Designing an antibody against a DUF2969 protein

The target is a DUF2969 domain-containing protein from Paucilactobacillus, or possibly one domain of it. Its site spans several strands, nearby loops and part of a helix.

Target sequence: MSKKDKNIEVEIAEAVKDGKQVQQVLIGKNIVGEVKNSDGKFTAILTDGEEFNVHSFDEGIEVLLQQYHLHQG

Starting antibody Fv: VH: DVQLQESGPSLVKPSQTLSLTCSVTGDSVTRYLWSWIRKFPGNRLEYMGFVDGEGDTYYNPSLKSRISITRDTSKNQYYLDLNSVTTEDTATYYCANQSYGYWGQGTLVTVSA VL: DIVLTQSPATLSVTPGNSVSLSCRASQSIDSFLHWYQQKSHESPRLLIKYAKYKESGIPSRFSGSGSGTDFTLSINSVETEDFGMYFCQQSFGLISTFGGGTKLEIK

Structure prediction before any mutation:
């Protein structure tokens, strides 16, 4: 396990759901959400199913990280 | 740790079927995406296709009439069959799991009479 | 097909200097661009995925940037073990494509 510069290590794993690519986002082996691309439309999806429309993959990642930090105990 | 290892013949005659096995340890072939990729002489890489976690396959259109990717979940292996090979199919063949950047060591397959 | 054009084809550099390698996509691929290093007789080694996320164990001198169609791999203070081939790969489509590679060689 390593840190990239001064930030939390983020891992991205690929899957296919219903014929579409989905990028699962992980912190320390815990899935924090996923980003789905449907015909150029990106959606960030939390593990509880809450969805956020985003304009890019990077925005999706940022939303997932923000939500993860808000839920940190 | 995930490890992938290619196995199969190193020499195949023209018009025959090239068949390779990828043995996977450290994760299940029912998770993520499992690919075949080849590198031609001269450093050109070609993505051949993959099988997903549900067993559905996706092929490079340039190969779709000749390629088949299958898997055996009980052995945790997946396979490449490339039909009707020619000398143009001589390459180093890799199996790979691109989600985590794991590649096999590669196996050189020469197509020669 | 999404075509990836890597430039330059060959980079000659003296160790200690910094370099940038370019990869351009024929259409927008958002951030779905990955960088690999391949040395002679070895399998490709993933350096950076999704344009900027460095893989575990990759030295801090490597970094990636870009989105859309123009992407850059930067190597600060090149070391002798960095010489070899570098490839970019896109995963925006279900079937990936690779660039033609950049050879990084000692000057």
């Amino acid at each position: 396990m390593s840190k990239k510069d001064k930030n939390i290590e983020v891992e991205i794993a690929e899957a296919v759901k219903d014929g579409k690519q989905v990028q699962q986002v992980l912190i320390g082996k815990n899935i924090v959400g996923e980003v789905k691309n449907s015909d150029g439309k990106f959606t960030a999806i939390l593990t509880d199913g809450e969805e956020f429309n985003v304009h890019s993959f990077d925005e999706g990642i940022e939303v997932l990280l923000q939500q993860y930090h808000l839920h940190q105990g | 740790d995930v490890q992938l290892q290619e196995s199969g013949p190193s020499l195949v005659k023209p018009s025959q079927t090239l068949s390779l096995t990828c043995s996977v340890t450290g994760d299940s072939v029912t998770r993520y995406l499992w690919s075949w990729i080849r590198k031609f002489p001269g450093n050109r890489l070609e993505y051949m296709g993959f099988v997903d976690g549900e067993g559905d396959t996706y092929y490079n259109p340039s190969l779709k009439s000749r390629i088949s990717i299958t898997r055996d979940t009980s052995k945790n292996q997946y396979y490449l069959d490339l039909n009707s090979v020619t000398t143009e199919d001589t390459a180093t063949y890799y199996c790979a799991n691109q989600s985590y950047g794991y590649w096999g060591q590669g196996t050189l397959v020469t197509v020669s009479a | 097909d999404i075509v990836l054009t890597q430039s330059p084809a060959t980079l000659s550099v003296t160790p200690g200097n910094s370099v940038s390698l370019s990869c351009r996509a024929s259409q927008s691929i958002d951030s779905f661009l990955h960088w690999y290093q391949q040395k002679s007789h070895e399998s490709p080694r993933l350096l950076i995925k999704y344009a900027k996320y460095k893989e575990s164990g990759i030295p801090s001198r490597f970094s990636g940037s870009g989105s859309g169609t123009d992407f850059t791999l930067s190597i600060n203070s090149v070391e002798t073990e960095d010489f070899g081939m570098y490839f970019c790969q896109q995963s925006f489509g279900l079937i990936s494509t690779f660039g033609g590679g950049t050879k990084l060689e000692i000057k």

H: and L: mark the antibody's heavy and light chains, target residues have no prefix, and numbering is sequential along each chain. Every structure and binding verdict here comes from computation, not measurement.

Round 1 changes H:tyrosine 32 to arginine and L:lysine 54 to arginine, and the variant is predicted to bind far worse than the start. H:Tyr32 originally rests on Ala13, while L:Lys54 has no stable contact. The variant cannot be placed reliably, so neither arginine can be singled out.

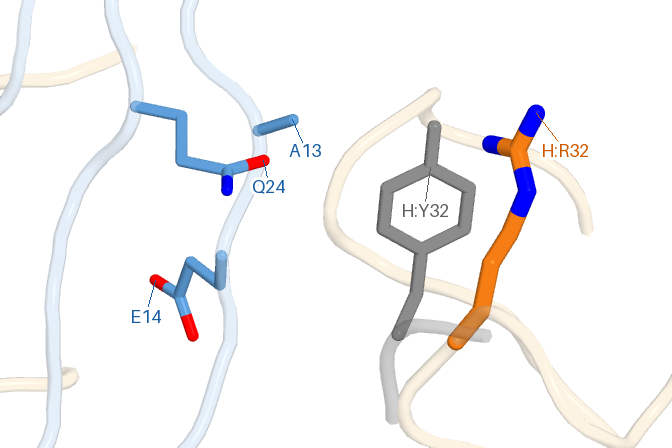
H:tyrosine 32 to arginine near Ala13 and Glu14, with the old side chain gray, the new orange and target residues blue. Each close-up shows one of several predicted models, with close polar atoms joined by dashes; the text follows the consensus of the predictions, so the two can differ.

Round 2 takes H:leucine 33 to tyrosine, H:serine 99 to methionine, L:aspartate 30 to tyrosine and L:leucine 94 to glutamate. Predicted binding is far worse, with no dependable pose. H:Ser99 and L:Asp30 normally hydrogen-bond to the backbones of Glu14 and Phe57, respectively, and bulkier replacements may not fit there.

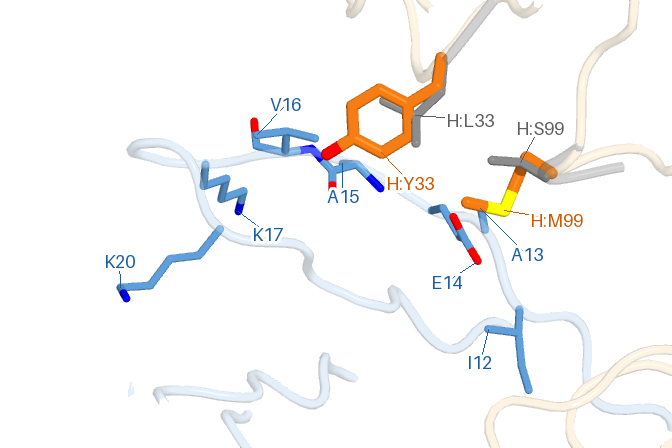
H:leucine 33 to tyrosine and H:serine 99 to methionine, beside Ala13 through Val16.

Round 3, with H:tyrosine 32 to glutamate, H:leucine 33 to threonine and H:tyrosine 58 to phenylalanine, is predicted to bind worse. Leucine covers Glu14, Ala15 and Val16, whereas the shorter, more polar threonine only grazes Val16. The antibody shifts, and H:Phe50 and H:Ser99 also lose their hold on this strand.

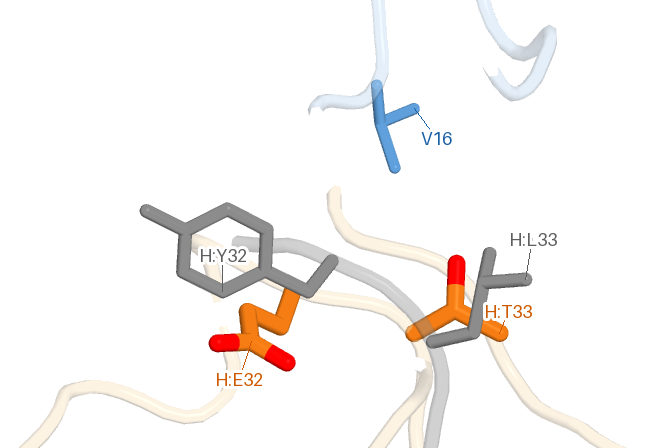
H:leucine 33 to threonine and H:tyrosine 32 to glutamate, with Val16.

Round 4 changes H:serine 99 to threonine and L:serine 56 to histidine. It is predicted to bind better and becomes the working design. Threonine keeps serine's packing on Ala13 and its backbone bond, and adds hydrogen bonds to Glu14. Its extra methyl may steady the loop. L:His56 makes no lasting contact, so threonine is the likelier, though unproven, contributor.

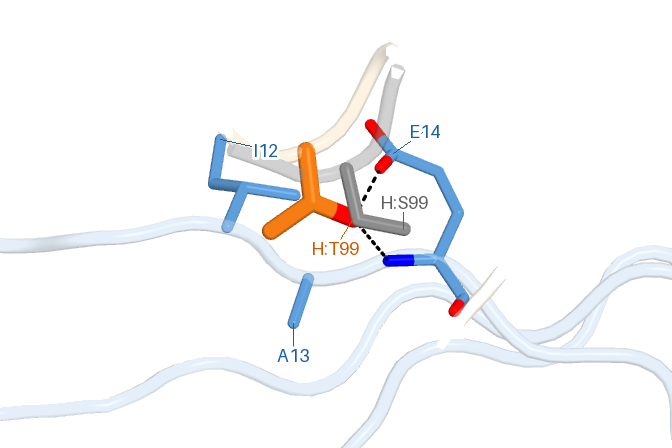
H:serine 99 to threonine, beside Ile12, Ala13 and Glu14.

In round 5, H:leucine 33 to valine, H:aspartate 52 to tyrosine and L:aspartate 30 to tyrosine give far worse predicted binding. No reliable pose emerges. Valine may fall short of the strand, or the new rings may crowd Val16 and the Phe42–Ser56 patch where L:Asp30 sits.

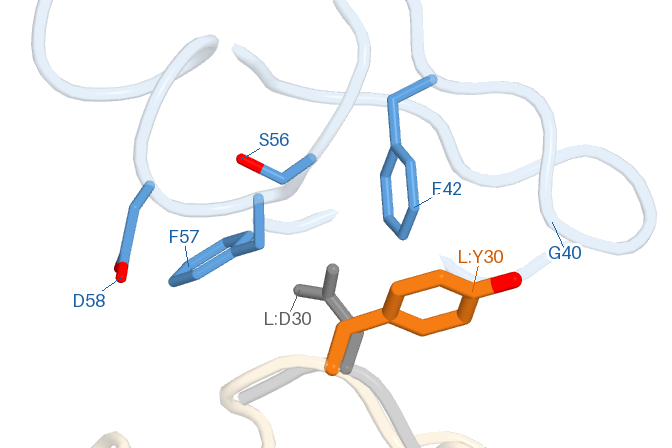
L:aspartate 30 to tyrosine, near Phe42, Ser56 and Phe57.

Round 6 combines H:threonine 30 to aspartate, H:tyrosine 32 to glycine, H:threonine 99 to alanine and L:lysine 52 to serine. The result is predicted to bind far worse. The threonine's bonds to Glu14 and the lysine's salt bridge to Asp58 disappear. The antibody docks differently, with H:Ala99 merely brushing Asp58 and Glu59.

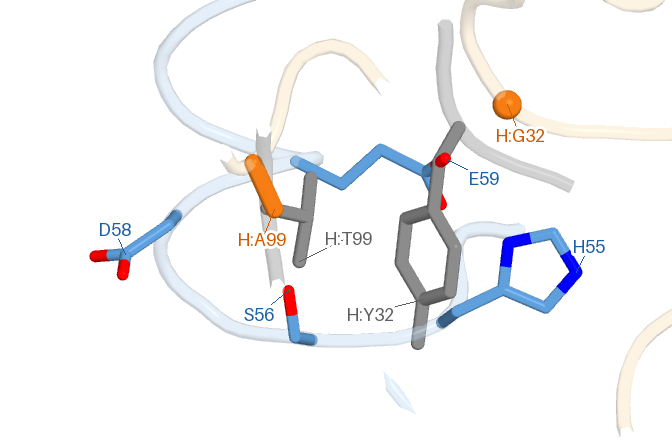
H:threonine 99 to alanine and H:tyrosine 32 to glycine, with His55, Asp58 and Glu59.

Round 7 tries H:tyrosine 32 to valine, L:serine 31 to asparagine and L:tyrosine 50 to glutamate, and is predicted to bind far worse. Its pose is unresolved. L:Tyr50 ordinarily lies against Ile12, Gln23 and Phe57 and hydrogen-bonds to Glu14, which a glutamate might instead repel.

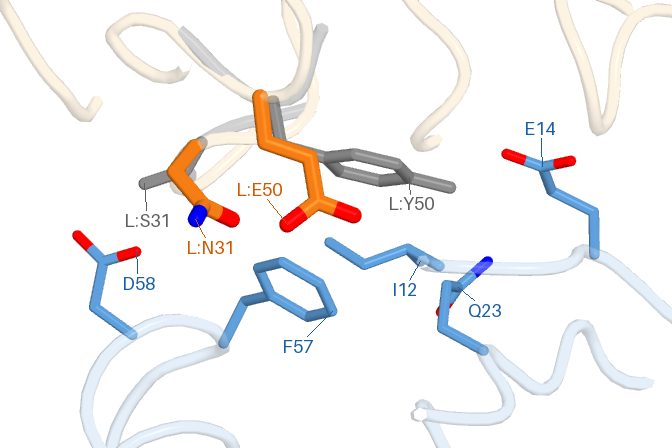
L:tyrosine 50 to glutamate and L:serine 31 to asparagine, near Glu14, Phe57 and Asp58.

Round 8 brings H:arginine 31 to glutamate, H:tyrosine 32 to aspartate, L:alanine 51 to valine and L:glutamate 55 to valine. Predicted binding is better, and all four substitutions carry forward. H:Asp32 trades tyrosine's packing on Ala13 for a glancing touch on Glu14, and the other three have no stable contact before or after. The unchanged H:Gln98 now meets Glu14, suggesting an indirect benefit.

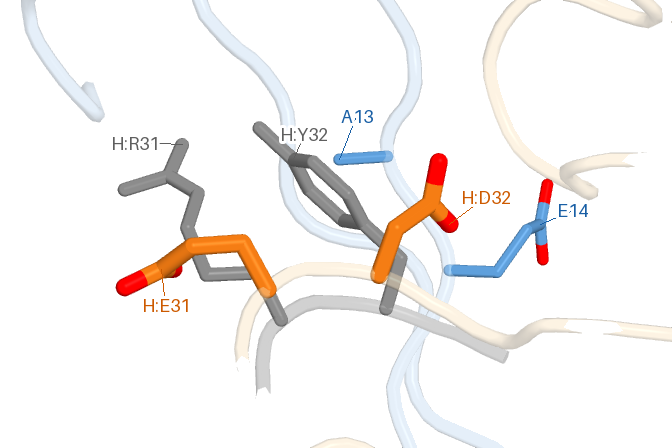
H:tyrosine 32 to aspartate and H:arginine 31 to glutamate, with Ala13 and Glu14.

Round 9 changes H:aspartate 56 to asparagine, H:tyrosine 100 to glutamate and L:histidine 56 back to serine. This variant is predicted to bind better and takes over as the working design. The tyrosine's contacts with Glu11 and the histidine's brush with Glu9 vanish. Elsewhere, L:Tyr53 gains packing on Val10, while L:Phe92 loses its backbone bond to Gln21. These contacts do not readily explain the gain.

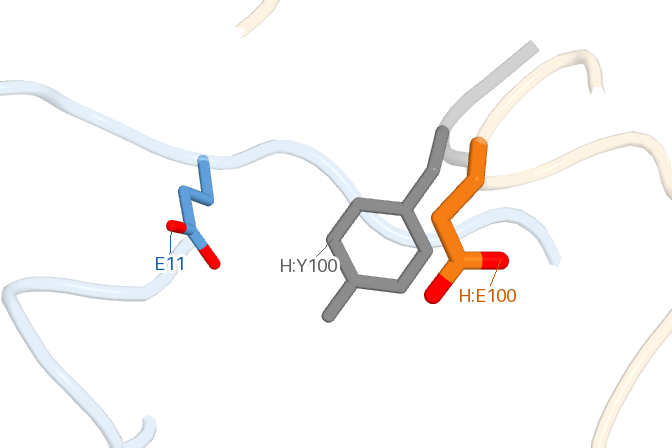
H:tyrosine 100 to glutamate, with Glu11.

Round 10 takes H:aspartate 32 to tyrosine, H:asparagine 56 to aspartate and L:glycine 93 to glutamine, and predicted binding is far worse. The glycine's backbone bond to Gln21 goes, the antibody shifts, and H:Gln98 and L:Ser31 lose their packing. The first two substitutions restore starting residues, so perhaps this light-chain loop needs glycine's flexibility.

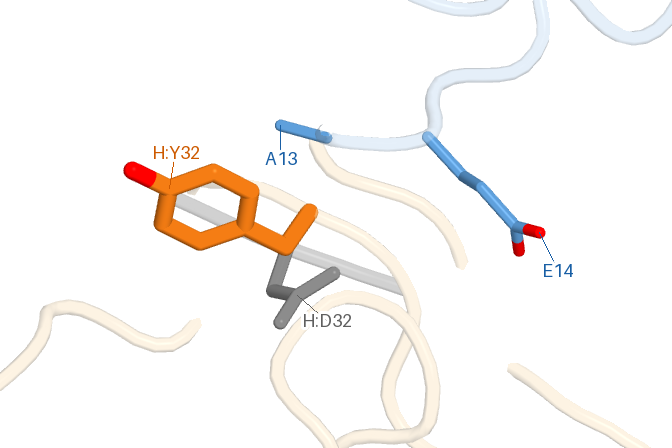
H:aspartate 32 to tyrosine, beside Ala13 and Glu14.

With H:leucine 33 to phenylalanine and L:phenylalanine 32 to serine, round 11 is predicted to bind far worse. It has no trustworthy pose. Serine probably cannot replace a ring lying against Gln23, Phe42 and Phe57, and phenylalanine may overfill the leucine's space.

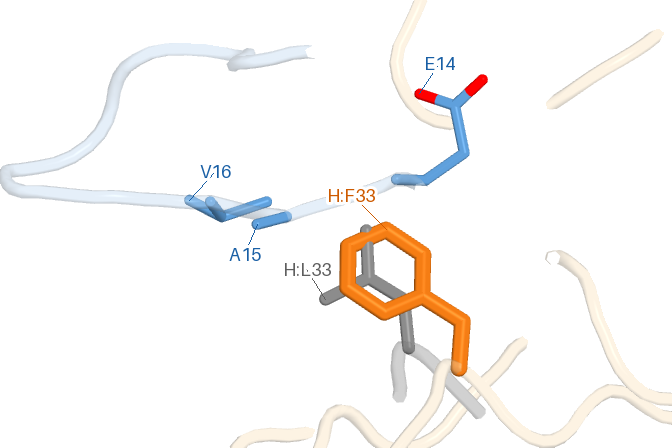
H:leucine 33 to phenylalanine, with Glu14, Ala15 and Val16.

Round 12 pairs L:tyrosine 50 to asparagine with L:serine 91 to tyrosine. The prediction is far worse binding. Asparagine still touches Ile12 and Phe57 and bonds to Gln23, but loses Glu14 entirely. L:Tyr91 keeps the backbone bond to Gln21. Despite new contacts nearby, the missing ring and hydroxyl of L:Tyr50 seem costly.

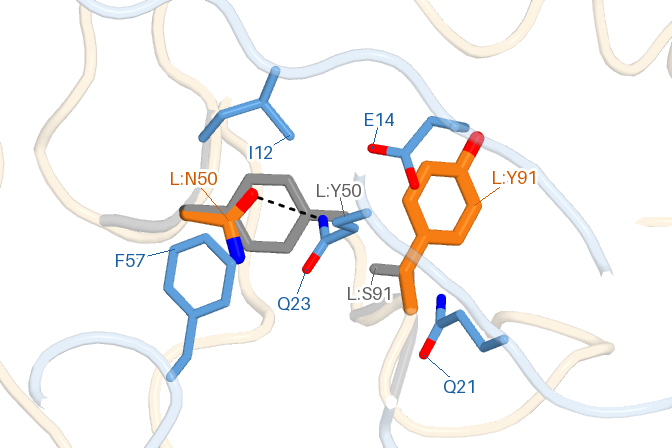
L:tyrosine 50 to asparagine and L:serine 91 to tyrosine, among Glu14, Gln21, Gln23 and Phe57.

Round 13, H:tyrosine 58 to glutamate with L:valine 55 to glutamate, is predicted to bind worse. Only the tyrosine's faint contacts with Val16 and Gly19 are lost, which explains little. Added negative charge may be unwelcome facing an acidic target.

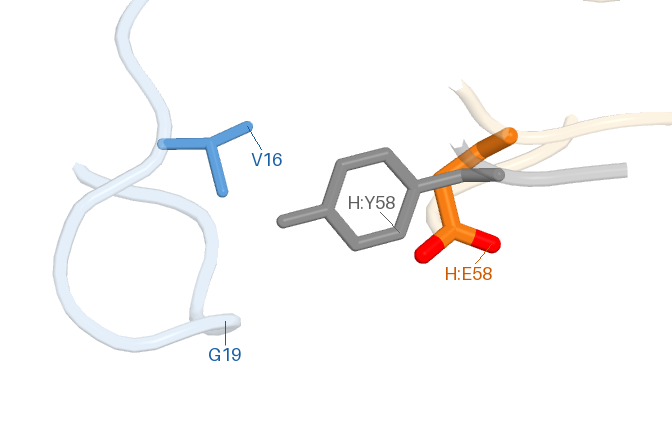
H:tyrosine 58 to glutamate, with Val16 and Gly19.

Round 14 changes L:phenylalanine 32 to methionine, L:tyrosine 50 to serine, L:lysine 52 to serine and L:serine 91 to glycine. Binding is predicted to be far worse, and no clear pose forms. Both rings against Phe57 and the charge partner of Asp58 go at once, plausibly unmooring the helix.

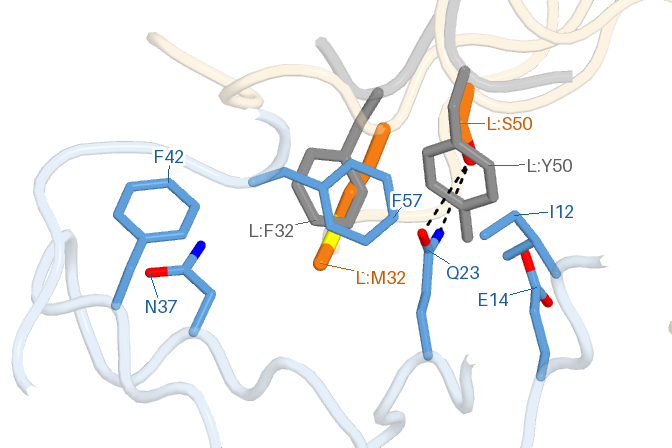
L:tyrosine 50 to serine and L:phenylalanine 32 to methionine, near Gln23, Phe42 and Phe57.

Round 15 makes H:threonine 99 to alanine and L:lysine 52 to isoleucine, and is predicted to bind far worse, with its placement uncertain. Alanine has no hydroxyl for the Glu14 backbone, and isoleucine no charge for Asp58. As in round 6, the two losses cannot be separated.

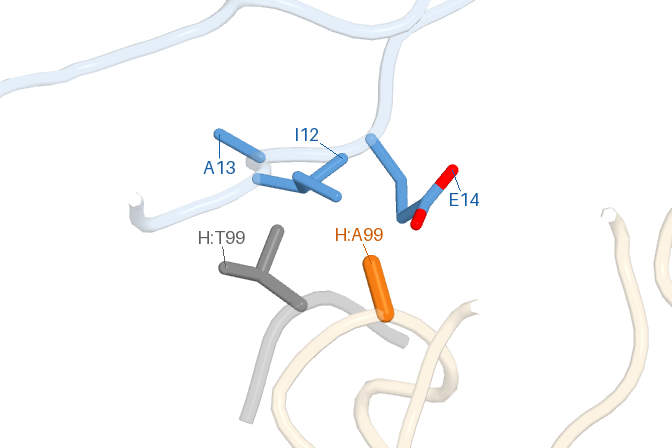
H:threonine 99 to alanine, beside Ile12, Ala13 and Glu14.

The best design is that of round 9, predicted to bind far better than the start, with a confidently modelled interface. It carries H:Glu31, H:Asp32, H:Asn56, H:Thr99, H:Glu100, L:Val51 and L:Val55.

Final sequence: VH: DVQLQESGPSLVKPSQTLSLTCSVTGDSVTEDLWSWIRKFPGNRLEYMGFVDGEGNTYYNPSLKSRISITRDTSKNQYYLDLNSVTTEDTATYYCANQTEGYWGQGTLVTVSA VL: DIVLTQSPATLSVTPGNSVSLSCRASQSIDSFLHWYQQKSHESPRLLIKYVKYKVSGIPSRFSGSGSGTDFTLSINSVETEDFGMYFCQQSFGLISTFGGGTKLEIK

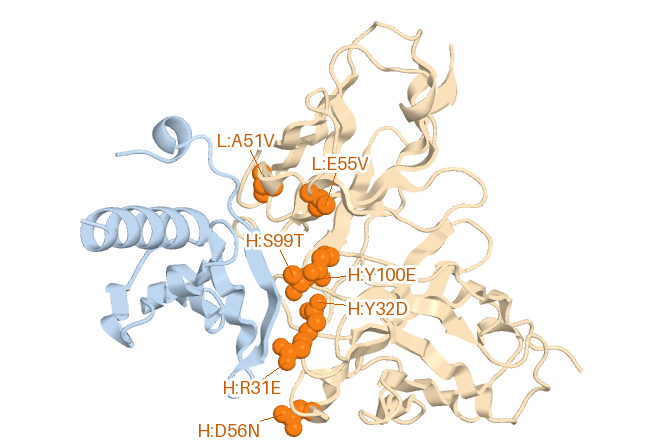
The final complex, with the target pale blue, the antibody pale orange and side chains that differ from the start as orange spheres.

The predictions favor an aromatic center, with L:Phe32 against Phe42 and Phe57, and L:Tyr50 against Ile12 and Phe57 while bonding to Glu14 and Gln23. Along the strand from Ala13 to Val16, they prefer the medium-sized hydrophobic H:Leu33 and the small, hydroxyl-bearing H:Thr99. Around these sit polar anchors: positive L:Lys52 for Asp58, compact L:Asp30 for the Phe57 backbone, and the backbones of L:Ser91 and L:Gly93 for Gln21. They disfavor removing the central rings, resizing the leucine or replacing the anchors, although each of these lessons rests on substitutions made in combination.